A valine at the start of a loop, just past the end of a strand, marks the site on cystatin-B from Clupeocephala. A second valine and an alanine flank it, forming a small hydrophobic ridge. The structures and the direction of each binding change described here are computed, and none is confirmed by measurement.

Target sequence: MSCGKGMMCGGVSNVSTEADEKIQTICDGVKAAAEEKAGKKYEVFKAKSYTSQVVAGTNYFIKVHVGEEDHVHLRVWAKLPHQGSGTELSAIQQGKSHSDPIEYF

Starting design, a helical minibinder of 89 residues: SNLTTDEFADIIARLVSYVENGEYRAVWNLVALMARSSPNFKQHLLQLRENNKREIRTTPKRRKDYIYMFALAEMLIEMVEEVEAEDAQ

Here is the predicted structure of the unmutated complex.
């Protein structure tokens, strides 16, 4: 982080945001798909933080606590709001820690 | 005041809705408002363009949507530049 504590440099931010009820709802909506991709069932599936990028809709990159010290990162695409609701799990990264930064994937 | 990524996403969703409904005066009015009130609005638009450009290369499934949004971002950037030129006179 060349700008210290993850502060924005040049108007583009990689700083993660604390997850809220909206992000948890997104995670709950893709949980089954995440379990299928991971080959596991998650008893704990708690969103912690996220970053986002605006595209044709929004791509969310979400850190999810899945038990003990284990985390996964999810990439989720959300449609534009006026086009109806809908999310799609695009990718999952397993074996993440609490402190692993959320990166584009 | 600077926009967060989430606030910018909401503005883009609104602009897309106006375009799809043919409300082109509303598009201009919102772009002009944002260009004048939010110092990082243009930078968000530049990033929107680059984000969609990358997805065009990497995501065949939704390529048409990314091409559309790339073209929209370019149009919105031109509108911001026009507002800037008017305000500089």
């Amino acid at each position: 982080m060349s700008c210290g504590k993850g502060m924005m440099c040049g108007g583009v931010s990689n700083v993660s945001t604390e997850a809220d009820e909206k992000i948890q709802t997104i995670c709950d909506g893709v949980k089954a798909a995440a379990e299928e991709k991971a080959g596991k069932k998650y008893e704990v599936f708690k969103a912690k933080s996220y970053t986002s990028q605006v595209v044709a809709g929004t791509n969310y990159f979400i850190k999810v606590h899945v038990g003990e010290e284990d985390h996964v990162h999810l990439r989720v695409w959300a449609k534009l709001p006026h086009q109806g609701s809908g999310t799609e799990l695009s990718a999952i990264q397993q074996g993440k820690s609490h402190s692993d930064p959320i990166e584009y994937f | 005041s600077n926009l967060t990524t989430d606030e910018f996403a909401d503005i883009i969703a609104r602009l897309v809705s106006y375009v799809e409904n043919g409300e082109y005066r509303a598009v201009w009015n919102l772009v002009a408002l944002m260009a004048r009130s939010s110092p990082n609005f243009k930078q968000h638009l530049l990033q929107l363009r680059e984000n969609n450009k990358r997805e065009i290369r990497t995501t065949p499934k939704r390529r048409k949507d990314y091409i559309y949004m790339f073209a929209l971002a370019e149009m919105l950037i031109e509108m911001v530049e026009e507002v800037e030129a008017e305000d500089a006179q």

The ridge is target V54, V55 and A56, met by binder helices 1, 3 and 4. Helix 1 also reaches the target loop carrying L80, P81 and H82, while helix 3 and the following loop face target Y104, R75, W77 and E88. Each mutant is made from the best design so far, called the working design.

The first mutant combines N52->L and R54->F in helix 3. Binder N52 rests on target V55 and hydrogen-bonds to the backbone of target A56, while binder R54 lies against target Y104. Next to the starting design, this mutant is predicted to bind far worse. No reliable pose emerges, so there are no contacts to explain the drop, and the two mutations cannot be judged separately. Neither is kept.

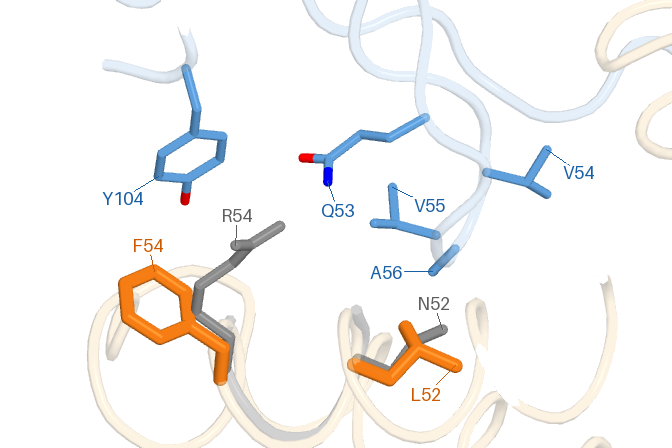
N52->L and R54->F are laid onto the earlier design's pose near target Q53 to A56 and Y104, with old side chains gray, new ones orange and target residues blue. Dashes in these pictures mark polar contacts in a single prediction; some don't hold up in repeat predictions, and the text doesn't count them.

E55->M replaces a helix 3 glutamate that forms a salt bridge with target R75 and a hydrogen bond with target Y104. Predicted affinity turns out lower. The methionine only grazes target V55, and binder V16 loses touch with target H82. Methionine has a similar reach but no charge, which suggests that the carboxylate is what counts here. E55 stays.

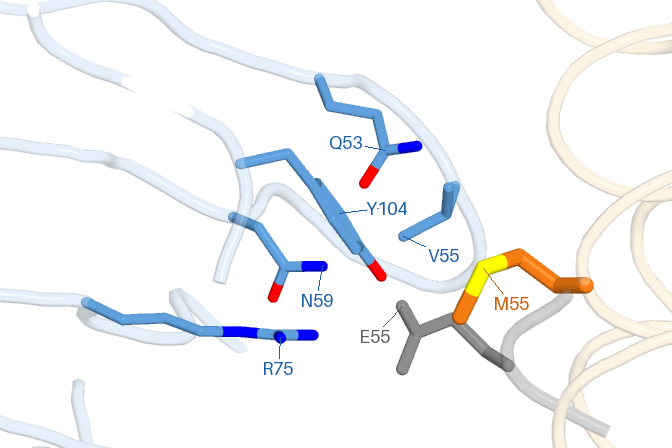
E55->M is shown with target Q53, V55, N59, R75 and Y104.

L48->F and N52->P come together in helix 3, where the leucine covers target V54 and V55 and the asparagine meets target V55 and A56. Relative to the working design, the pair seems to strongly disfavor complex formation in the model. The mutant cannot be placed on the target with confidence. Proline lacks a backbone NH and may distort the helix, although the phenylalanine could also contribute. Both are dropped.

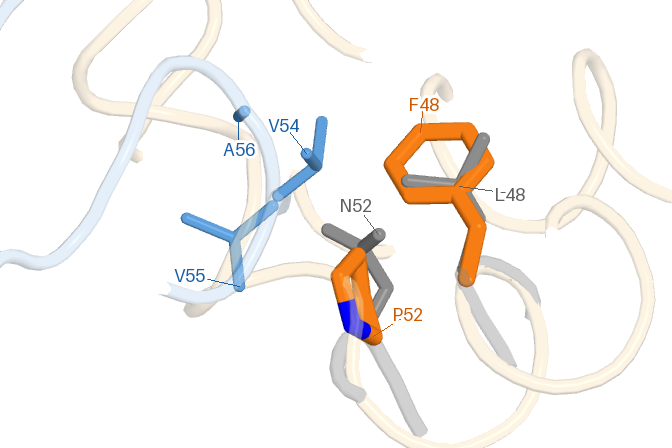
L48->F and N52->P are overlaid on the earlier design's pose beside target V54, V55 and A56.

The next mutant pairs S17->E in helix 1, where serine touches target H82, with L48->W, where leucine sits over target V54 and V55. When these are introduced, the modelled complex is tighter. Binder W48 still covers both valines and adds a hydrogen bond to the backbone of target V55. Binder E17 finds no consistent partner, and binder A9 and V16 lose their contacts with target V54 and H82, respectively. Tryptophan offers a broad hydrophobic face and an NH donor, a plausible match for this ridge, but neither mutation is tested alone. Both enter the working design.

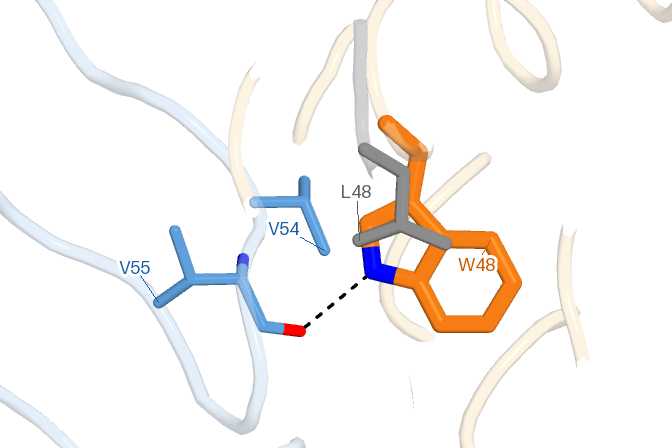
L48->W is shown against target V54 and V55.

R62->V alters the binder loop after helix 3, where the arginine lies on target W77 and pairs with target E88. The prediction is that it is highly detrimental to binding. Valine makes no lasting contact, the salt bridge from binder K61 to target E88 disappears, and binder A13 leaves target P81. A short, neutral side chain probably cannot replace one that both reaches an aromatic ring and complements an acid. R62 is retained.

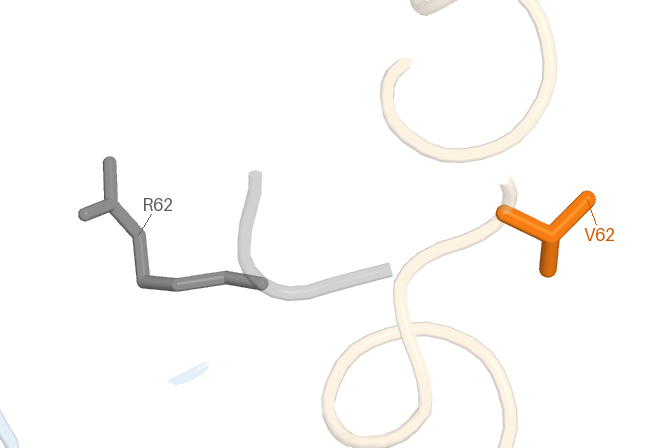
R62->V is shown with the old binder laid onto the new pose and no target residue close enough to draw.

N52->F puts a ring in place of the helix 3 amide that meets target V55 and the backbone of target A56. It yields a binder expected to grip the target less firmly. Phenylalanine touches target V55 but cannot form the hydrogen bond. Binder W48 loses target V55, and the links from binder A13 and K61 also go, although binder A9, V16 and E20 gain contacts. The ring may crowd the ridge and shift how the binder sits. The working design is unchanged.

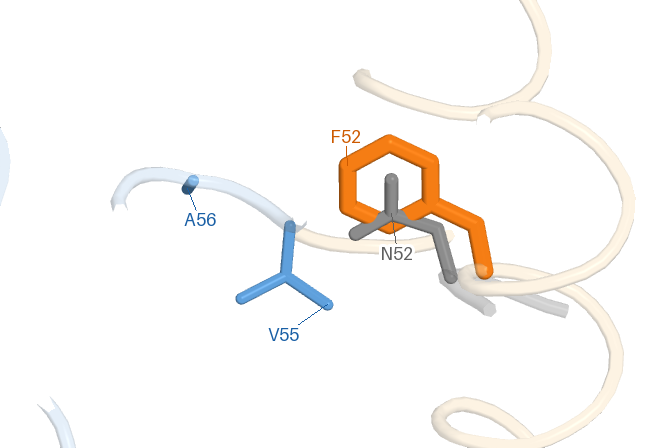
N52->F is shown beside target V55 and A56.

E55->R is tried with M69->Q. Binder E55 now touches target V55 as well as bonding to target R75 and Y104, and binder M69, in helix 4, rests on target A56. Next to the working design, this mutant is computed to bind much worse. The model settles on no dependable arrangement. An arginine facing target R75 would plausibly be repelled, and glutamine is a more polar neighbor for target A56, but their shares are unknown. Neither is carried forward.

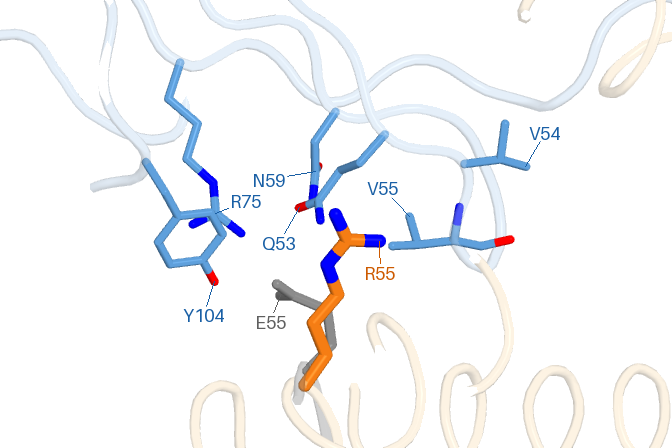
E55->R is laid onto the earlier design's pose among target Q53, V54, V55, N59, R75 and Y104.

A13->I enlarges a helix 1 residue that sits against target P81. Computed affinity comes out far lower. Isoleucine still meets that proline, while binder K61 loses its salt bridge to target E88. Perhaps the branched side chain props the binder away where a methyl group allows close approach, though the contacts explain little of so large a drop. A13 stays.

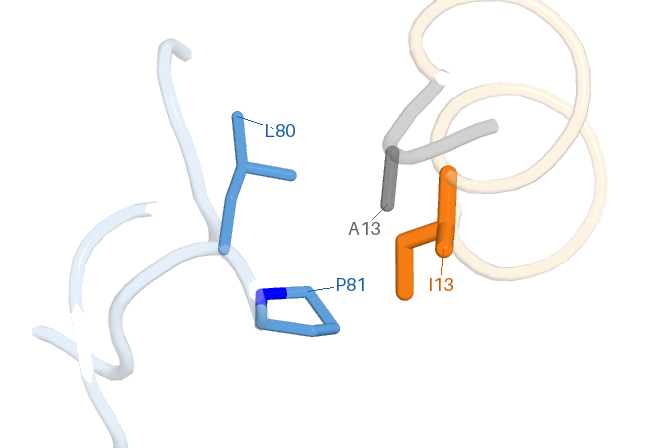
A13->I is shown next to target L80 and P81.

T5->W changes a threonine early in helix 1 that touches target S52. Relative to the working design, it is predicted to disfavor complex formation strongly. The tryptophan lies on target V54 instead, and binder F8 loses its place on that valine. Binder A9 gains contact with target V54, as does binder R54 with target G10. The large ring appears to compete with binder F8 for surface that is already covered. The mutation is discarded.

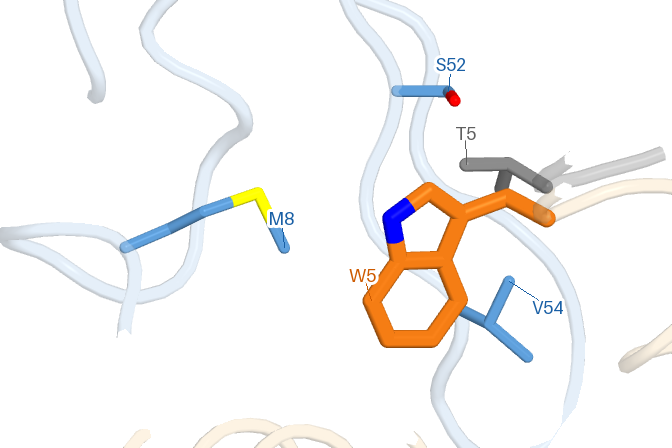
T5->W is shown with target M8, S52 and V54.

R54->F now comes alone, replacing the helix 3 arginine that leans on target Y104. With this mutation, the predicted complex is tighter. Phenylalanine keeps target Y104 and also reaches target G10. Binder A9 regains target V54, and binder V16 and E20 engage target H82, while binder N52 gives up its hydrogen bond to target A56. A flat ring likely suits a surface made of a tyrosine and a glycine. This also casts suspicion on N52->L in the first mutant, although the background there differs. F54 joins the working design.

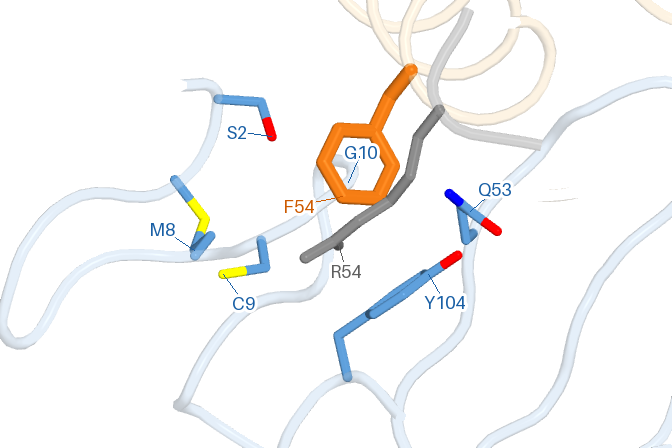
R54->F is shown among target S2, M8, C9, G10, Q53 and Y104.

M69->I swaps the helix 4 methionine on target A56 for a branched residue of similar size. By prediction, it is very harmful to binding. Isoleucine still touches that alanine, and the hydrogen bond from binder N52 returns. In helix 1, however, binder A13 loses target P81, and binder E17 and E20, both now on target H82 in the working design, let go of it. Flexible methionine may permit a seating that the stiffer isoleucine disturbs. M69 is kept.

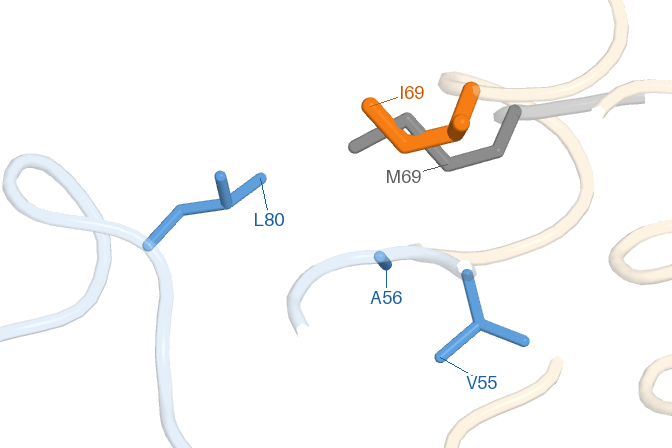
M69->I is shown near target V55, A56 and L80.

N51->Q lengthens a helix 3 side chain that lies against target Q53 and hydrogen-bonds to the backbone of target V54. The resulting binder is modelled to grip far less firmly. Glutamine merely brushes target G11 and Q53 to V55, and the backbone bond is gone. Binder E55 also loses a hydrogen bond to target Q53 and binder A9 leaves target V54, although binder N52 recovers its bond. Since the amide is the same, the extra methylene probably carries it out of position. N51 stays.

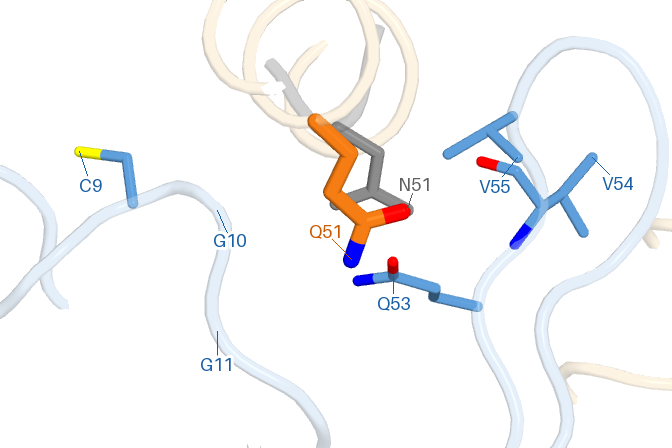
N51->Q is shown with target C9 to G11 and Q53 to V55.

A9->Y replaces a small helix 1 residue that touches target V54. Compared with the working design, this mutant is expected to bind worse. Tyrosine keeps that contact, extends to target G57, L80 and P81, and hydrogen-bonds to the backbone of target K79. The bond from binder N52 returns too. Yet binder F8 comes off target V54, and binder D6 loses a hydrogen bond to target Y50. The new contacts apparently do not repay the disturbance to the start of helix 1, and A9 is retained.

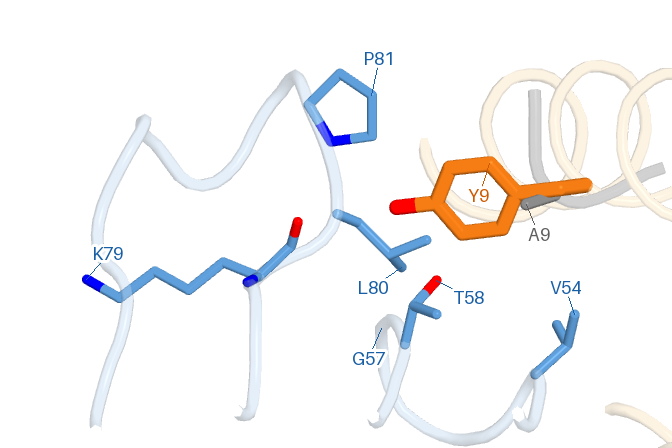
A9->Y is shown among target V54, G57, T58, K79, L80 and P81.

T58->V exchanges a hydroxyl for a methyl group in binder helix 3, at a position that only skims target Y104. Predicted affinity turns out higher. Valine skims the same tyrosine and nothing changes elsewhere, so the contacts do not explain the gain. A more stable helix or a less polar interface edge is possible. V58 enters the working design.

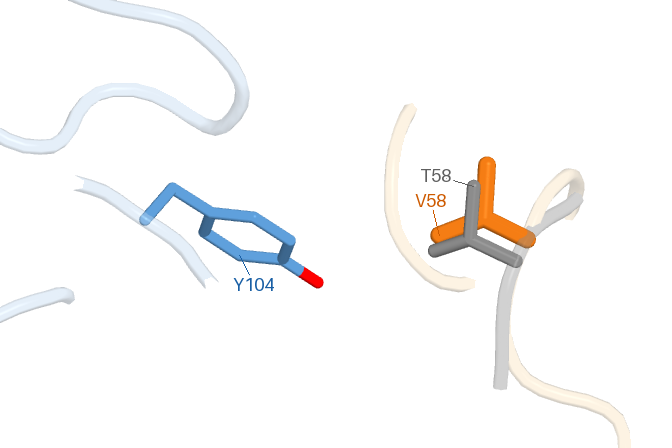
Binder T58->V is shown beside target Y104.

Y66->W enlarges the helix 4 aromatic residue that covers target V55 and A56. In the model, it seems to disfavor complex formation heavily relative to the working design. Tryptophan touches the same residues and no other contact shifts, leaving the cause unclear. The wider ring may simply fit less well. Y66 stays.

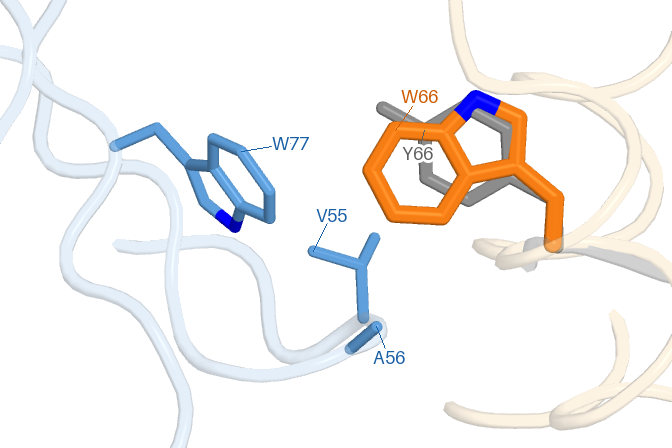
Y66->W is shown against target V55 and A56.

E17->S and Y66->D change the helix 1 glutamate resting on target H82 and the helix 4 tyrosine over target V55 and A56. When both are introduced, the computed complex is much weaker. Serine holds no stable contact, and aspartate scarcely reaches target A56. Binder A9 and N52 slip off the ridge, binder E55 picks up target V55, and binder R62 comes close to the like charge of target R75. Trading an aromatic cover for a charge beside hydrophobic residues is a likely cost, though the serine's part cannot be separated. Neither is kept.

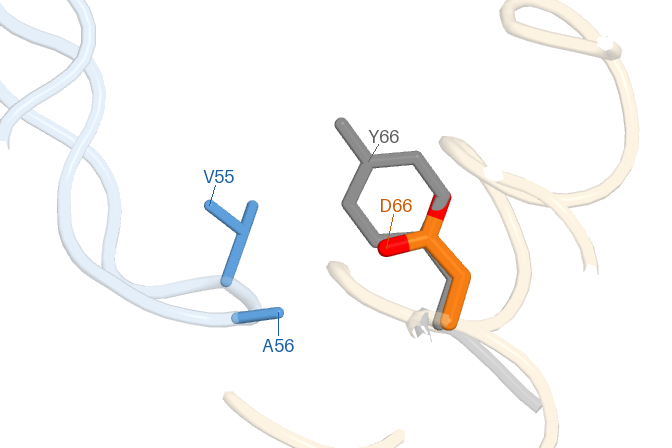
Y66->D is shown beside target V55 and A56.

The best design overall carries S17->E, L48->W, R54->F and T58->V, and it is predicted to bind far better than the starting design.

Final sequence: SNLTTDEFADIIARLVEYVENGEYRAVWNLVALMARSSPNFKQHLLQWRENNKFEIRVTPKRRKDYIYMFALAEMLIEMVEEVEAEDAQ

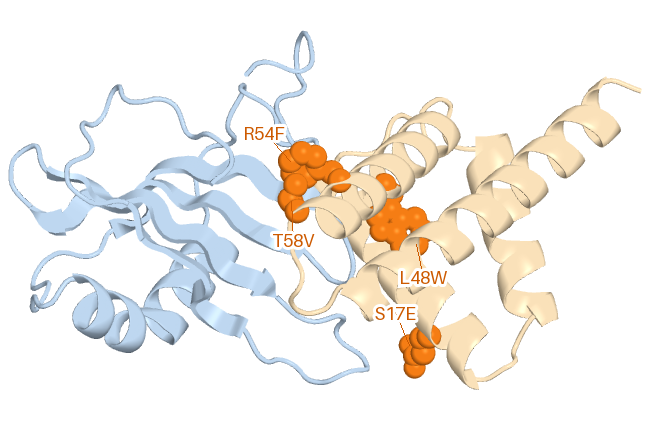
The whole final complex is shown with the target pale blue, the binder pale orange and the side chains that differ from the start as orange spheres.

The predictions favor a binder that covers the target's V54, V55 and A56 ridge with hydrophobic side chains while hydrogen-bonding to its backbone. Binder W48, gained together with E17, does both, and the short amide of binder N51 supplies another backbone bond. Binder F8, N52, Y66 and M69 complete the cover. Shape appears to matter as much as chemical class, since even glutamine at 51, tryptophan at 66 and isoleucine at 69 are strongly disfavored.

Around the ridge, the predictions favor phenylalanine at binder 54 against target C9, G10 and Y104, with valine nearby at binder 58. They also favor complementary charges: glutamate at binder 55 for target R75, and arginine at binder 62 for target W77 and E88, supported by binder K61. Helix 1 fares best with small residues at 5, 9 and 13, while its V16, E17 and E20 meet target H82. The changes to avoid are adding bulk at those small positions or at binder 52, removing the charged partners, and gaining new contacts by displacing established ones.